Mutating an antibody Fv against CyaY

The target is the iron-sulfur cluster assembly protein CyaY from an Oceanospirillaceae bacterium: MNEAQYHAQLDELMVELEEILDEAETDLDFVTSGGLMTITCESGVQLIVSRQAPLLQLWLASPAGGMRFVFDNEASVWQQDDEQAASFGAVIGQILAQFAGEELDCMSLDAID

The starting binder is an antibody Fv: VH: QVQLVQSGAEVKKPGSSVKVSCKASGGSIRNYSLSWVRQAPGQGLEWMGWIIPIFGLINYAQKFQGRVIITADESSNTAYMELNSLKSEDTAVYYCAKLGYDIADDNKPFSYEYSAIWGQGTMVTVSS VL: DIVLTQTPLSLPVSLGDQASISCRSSQSLVLLFGNTLLHWYLQKPGQSPKLLIYKASNRASGVPDRFSGSGSGTDFTLKISRVEAEDLGVYFCSQDLLLTPITFGAGTKLELK

The site spans strands bearing Leu36, Ile48, Trp59, Ala61 and Gly66 to Arg68, a loop from Ser62 to Gly65, and a helix bearing Gln94, Ile95, Gln98 and Phe99. CDR-H2 and CDR-H3 of VH lie against the strands. In VL, CDR-L3 covers the loop and adjoining strands, while CDR-L1 reaches the helix.

Binder residues are marked VH or VL and numbered sequentially along each chain, without an antibody numbering scheme; unmarked residues are the target's. Every structure and binding effect here is computed, and none is measured. Each design is built on and compared with the parent, the best design so far.

Design 1 makes VL L32F in CDR-L1. VL Leu32 rests against Gln94, Ile95 and Gln98 on the helix, and its backbone hydrogen-bonds to Gln98. Is binding impaired by this mutation?

Prediction: Yes, severely. The Fv no longer has a reliable modelled position on the target. Phenylalanine is also hydrophobic, but its larger, rigid ring probably fits the helix surface less well than leucine.

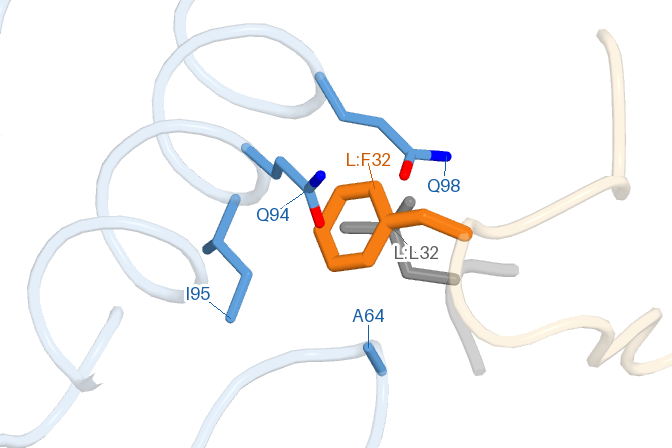
VL L32F near Ala64, Gln94, Ile95 and Gln98, with the old side chain gray, the new one orange and target residues blue. In every panel, a dashed line is a polar contact in that particular model; the text goes by what most predictions agree on, which may be fewer bonds.

Design 2 makes VL L98Q in CDR-L3, where the leucine lies against Gly65. Would I regret ordering it, as far as binding goes?

Prediction: Probably; binding gets much worse. No convincing complex emerges. Glycine has no side chain, so leucine can sit close to the loop backbone, and a polar amide may be costly to bury there.

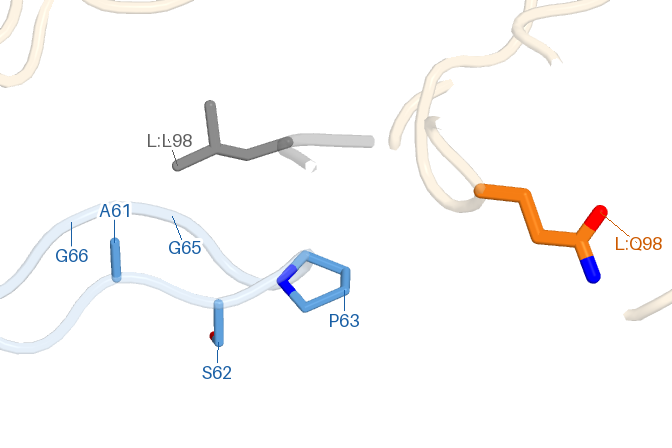
VL L98Q laid onto the parent's pose, beside Ala61 to Gly66.

Design 3 makes VH Y112N in CDR-H3. The tyrosine has no steady contact with the target. Would you call the result a stronger or weaker binder?

Prediction: Stronger, and this becomes the parent. VH Asn112 makes no lasting contact either, so direct contacts do not explain the gain. The smaller residue may change how CDR-H3 settles.

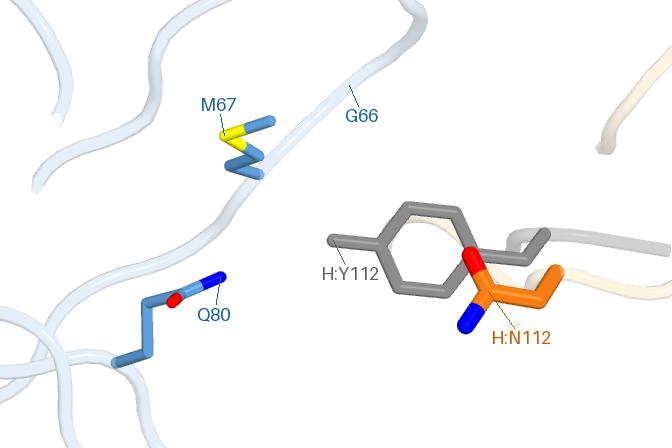
VH Y112N with Gly66, Met67 and Gln80.

Design 4 makes VL L99A in CDR-L3. VL Leu99 nestles against Ile48, Ala61 and Ser62. Does the mutation leave binding better or worse than the parent's?

Prediction: Far worse, with the placement of the Fv now uncertain. A lone methyl group presumably cannot span the space between these residues, and hydrophobic packing is lost.

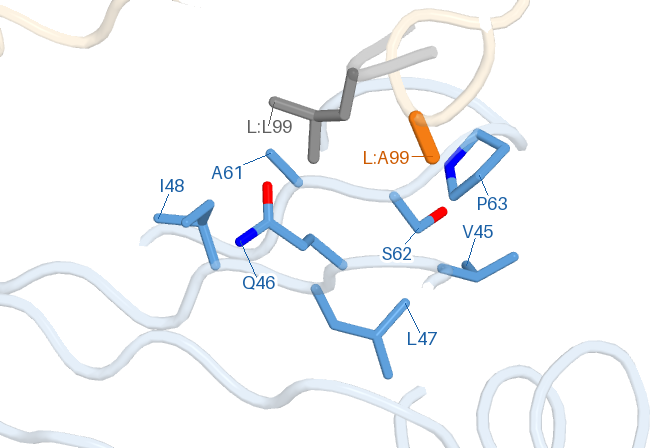
VL L99A laid onto the parent's pose, near Ile48, Ala61, Ser62 and Pro63.

Design 5 combines VH P109W and VL L99D. VH Pro109, in CDR-H3, touches Trp59 and Arg68 and hydrogen-bonds to Arg68 through its backbone; VL Leu99 meets Ile48, Ala61 and Ser62. What outcome is expected relative to the parent?

Prediction: Likely much impaired. There is no trustworthy pose to inspect. Aspartate would put a charge against nonpolar Ile48 and Ala61, and tryptophan could crowd CDR-H3, but their effects cannot be separated.

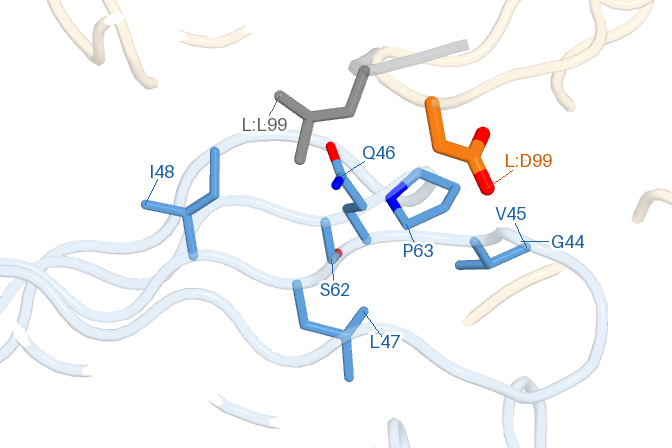
VL L99D near Gln46, Ile48, Ser62 and Pro63.

Design 6 makes VL L99P, replacing the leucine that touches Ile48, Ala61 and Ser62. Is binding impaired?

Prediction: Yes, greatly, and no clear binding arrangement remains. Proline is nonpolar, but its ring turns back onto the backbone, so it probably lacks leucine's reach and may also bend CDR-L3.

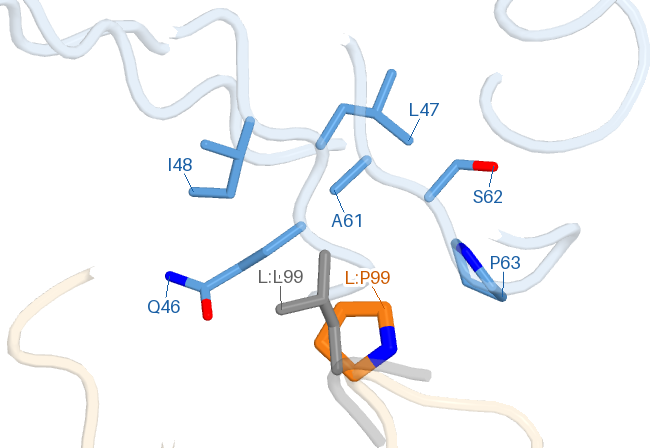
VL L99P laid onto the parent's pose, near Ile48, Ala61 and Ser62.

Design 7 makes VH F110Q in CDR-H3. In the parent, the phenylalanine lies across Trp59, Ala61, Gly66 and Met67. Is this an order I would regret?

Prediction: Probably; binding is far poorer. The complex cannot be modelled with confidence. Flexible, polar glutamine seems a poor substitute for a ring on this largely nonpolar surface, and the ring may also support its own loop.

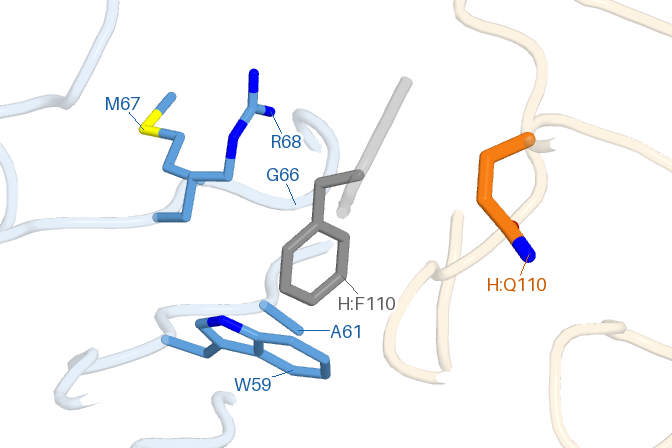
VH F110Q laid onto the parent's pose, with Trp59, Ala61, Gly66, Met67 and Arg68.

Design 8 makes VH I54P in CDR-H2, where the isoleucine leans on Trp59. Is the result a stronger or weaker binder?

Prediction: Weaker. VH Pro54 only grazes Gln52. VH Phe55 picks up Trp59, while VH Phe110 loses Ala61. The shorter proline likely leaves the tryptophan less well covered, despite its neighbor's help.

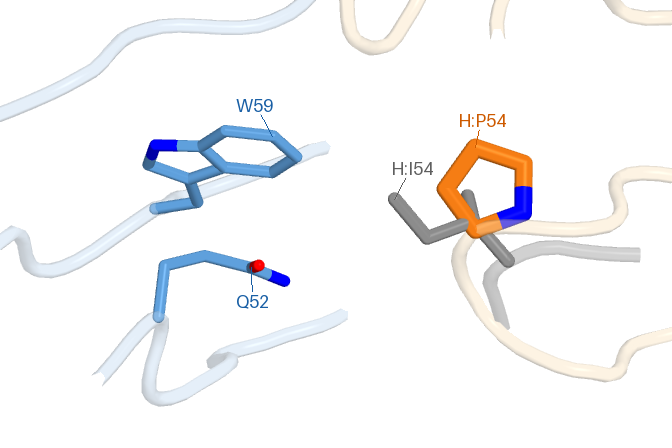
VH I54P with Gln52 and Trp59.

Design 9 combines VL L98F and VL L99I. The first leucine covers Gly65, and the second contacts Ile48, Ala61 and Ser62. Is binding better or worse than the parent's?

Prediction: Much worse, with no dependable pose. Both replacements are hydrophobic, which suggests that shape matters along this loop, though either or both could be responsible.

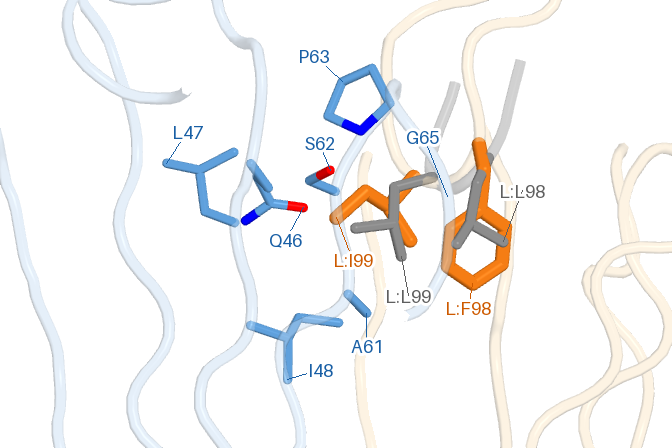
VL L98F and VL L99I near Ile48, Ala61, Ser62, Pro63 and Gly65.

Design 10 makes VL T100Q in CDR-L3, where the threonine touches Pro63. What binding outcome should we expect?

Prediction: Likely comparable to the parent, which keeps its threonine. VL Gln100 also rests against Pro63. The position probably has room for a longer polar side chain without gaining much from it.

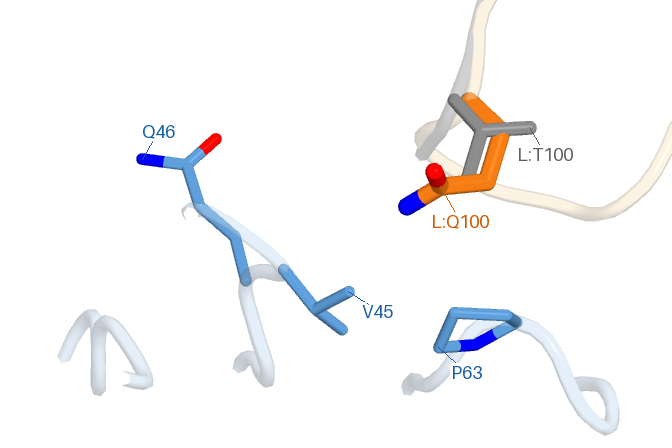
VL T100Q with Val45, Gln46 and Pro63.

Design 11 combines VL L37F and VL L98R. VL Leu37, in CDR-L1, only brushes Pro63, while VL Leu98 sits against Gly65. Does the pair impair binding?

Prediction: Yes, heavily. The Fv finds no well-defined position. A long, charged arginine over Gly65 is a plausible cause, in keeping with design 2, but the added ring at VL 37 may contribute.

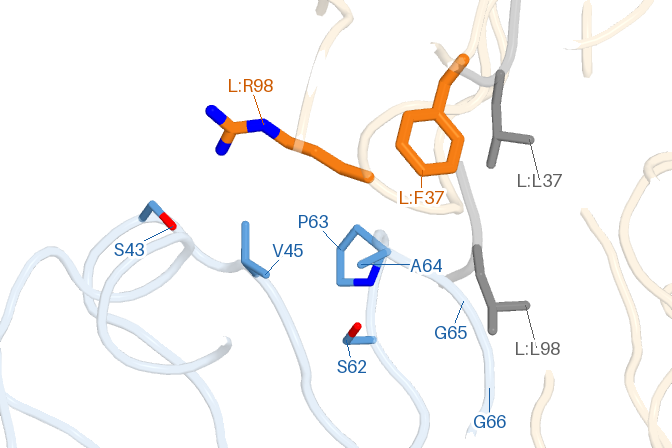
VL L37F and VL L98R laid onto the parent's pose, beside Ser62 to Gly66.

Design 12 makes VH L57K in CDR-H2, where the leucine contacts Ile48. Would I regret ordering this one?

Prediction: No, it improves binding and becomes the parent, keeping VH Y112N. VH Lys57 still touches Ile48 and now also lies against Thr38 and hydrogen-bonds to it. Its hydrocarbon stem apparently does leucine's job while its amino group reaches a polar partner. VH Phe55 gains Trp59 and VH Phe110 loses Ala61, but both shifts also occur in design 8, so they are unlikely to explain the gain alone.

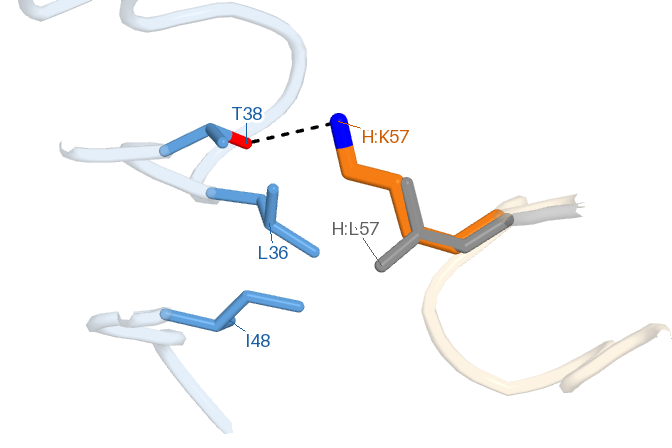
VH L57K with Leu36, Thr38 and Ile48.

Design 13 makes VL L99P on this new parent, whose VL Leu99 still meets Ile48, Ala61 and Ser62. Would you call it a stronger or weaker binder?

Prediction: Much weaker, again without a credible pose. The added hydrogen bond in VH does not appear to make up for proline's short reach or constrained backbone.

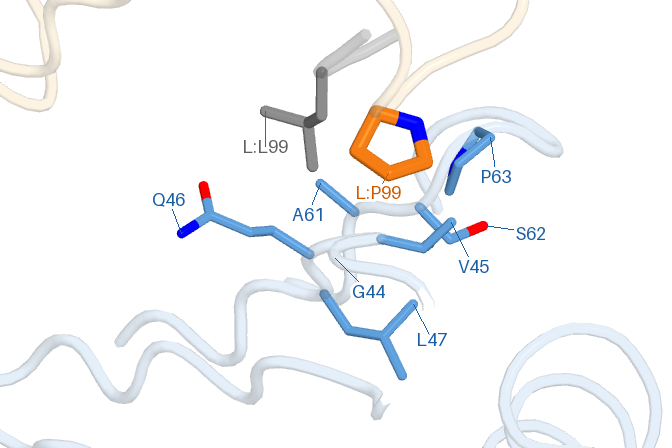
VL L99P laid onto the parent's pose, near Gln46, Leu47, Ala61 and Ser62.

Design 14 makes VL L99I alone, exchanging the leucine against Ile48, Ala61 and Ser62 for its isomer. Does that leave binding better or worse?

Prediction: Far worse, and how the Fv would sit is unclear. Isoleucine matches leucine in size but branches nearer the backbone, so the fit seems to depend on exact shape. This mutation could account for design 9 by itself, leaving the effect of VL L98F unknown.

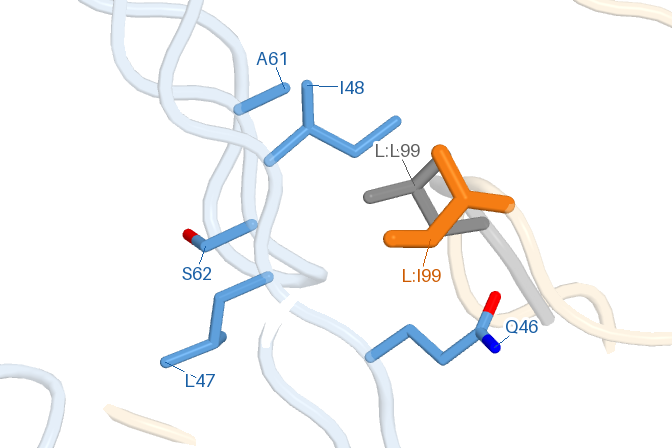
VL L99I with Gln46, Leu47, Ile48, Ala61 and Ser62.

Design 15 combines VH Y101D and VH P109Q in CDR-H3. VH Tyr101 has no steady target contact; VH Pro109 touches Trp59 and Arg68, with a backbone hydrogen bond to the latter. What is the expected outcome?

Prediction: Likely improved, and both mutations pass into the new parent. Neither new residue holds a steady contact, so the contacts offer no explanation. CDR-H3 may settle more favorably, but neither mutation can be credited individually.

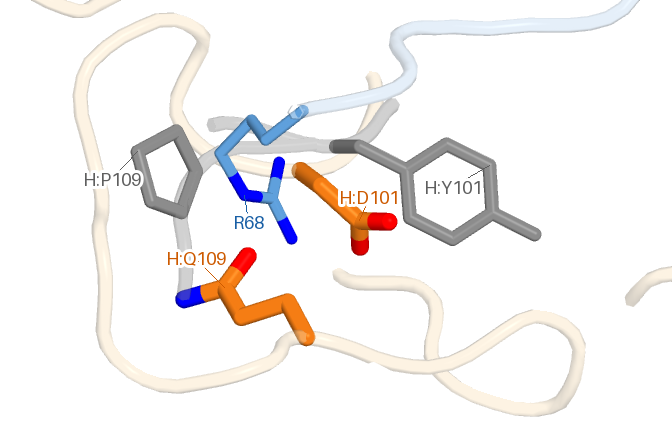
VH Y101D and VH P109Q near Arg68, with the old binder laid onto the new pose.

Design 16 makes VH I103W in CDR-H3, where the isoleucine sits against Trp59. Is binding impaired by the mutation?

Prediction: Yes, impaired. VH Trp103 contacts Ala61 instead and forms a backbone hydrogen bond to Arg68, which VH Phe110 now touches too. The bulky ring probably rearranges the loop, and the new contacts seem not to repay the lost packing with Trp59.

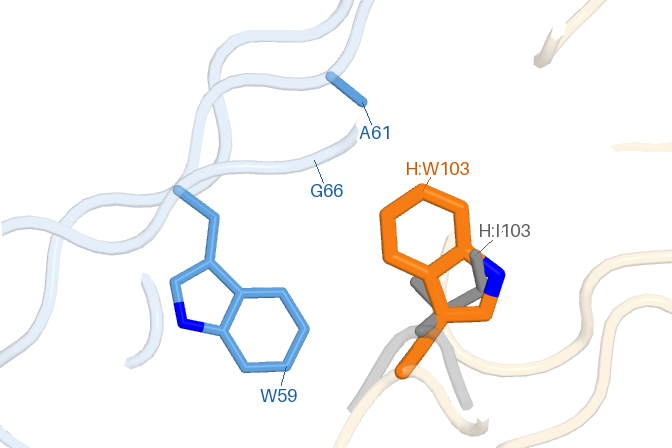
VH I103W with Trp59, Ala61 and Gly66.

The best design overall is design 15, carrying VH L57K, Y101D, P109Q and Y112N with VL unchanged. Its modelled interface is confident, and it is predicted to bind far better than the start.

Its sequence is: VH: QVQLVQSGAEVKKPGSSVKVSCKASGGSIRNYSLSWVRQAPGQGLEWMGWIIPIFGKINYAQKFQGRVIITADESSNTAYMELNSLKSEDTAVYYCAKLGDDIADDNKQFSNEYSAIWGQGTMVTVSS VL: DIVLTQTPLSLPVSLGDQASISCRSSQSLVLLFGNTLLHWYLQKPGQSPKLLIYKASNRASGVPDRFSGSGSGTDFTLKISRVEAEDLGVYFCSQDLLLTPITFGAGTKLELK

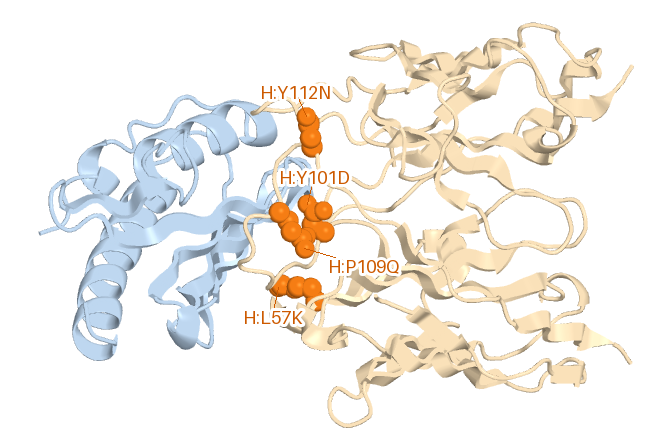
The whole final complex, with the target pale blue, the binder pale orange and side chains that differ from the start as orange spheres.

Against CyaY, the predictions favor keeping leucine at VL 32 on the helix, at VL 98 over Pro63 and Gly65, and at VL 99 against Ile48, Ala61 and Ser62. Around them, VL Leu31 and VL Phe33 add hydrophobic cover, and VL Asn35 hydrogen-bonds to the backbone of Ala64. VL 100 accepts threonine or glutamine.

On the strands, they favor isoleucines at VH 54 and VH 103 against Trp59, with VH Phe55 spanning Leu36 to Ala61, and lysine at VH 57 to combine packing against Ile48 with a hydrogen bond to Thr38. They also favor asparagine at VH 112 and the pair VH Asp101 and Gln109, for reasons that direct contacts do not reveal.

The changes they disfavor are a ring at VL 32, a polar residue at VL 98, shorter or differently branched residues at VL 99, proline at VH 54 and tryptophan at VH 103. Glutamine at VH 110 is also disfavored, although the phenylalanine there is no longer among the final design's steady contacts.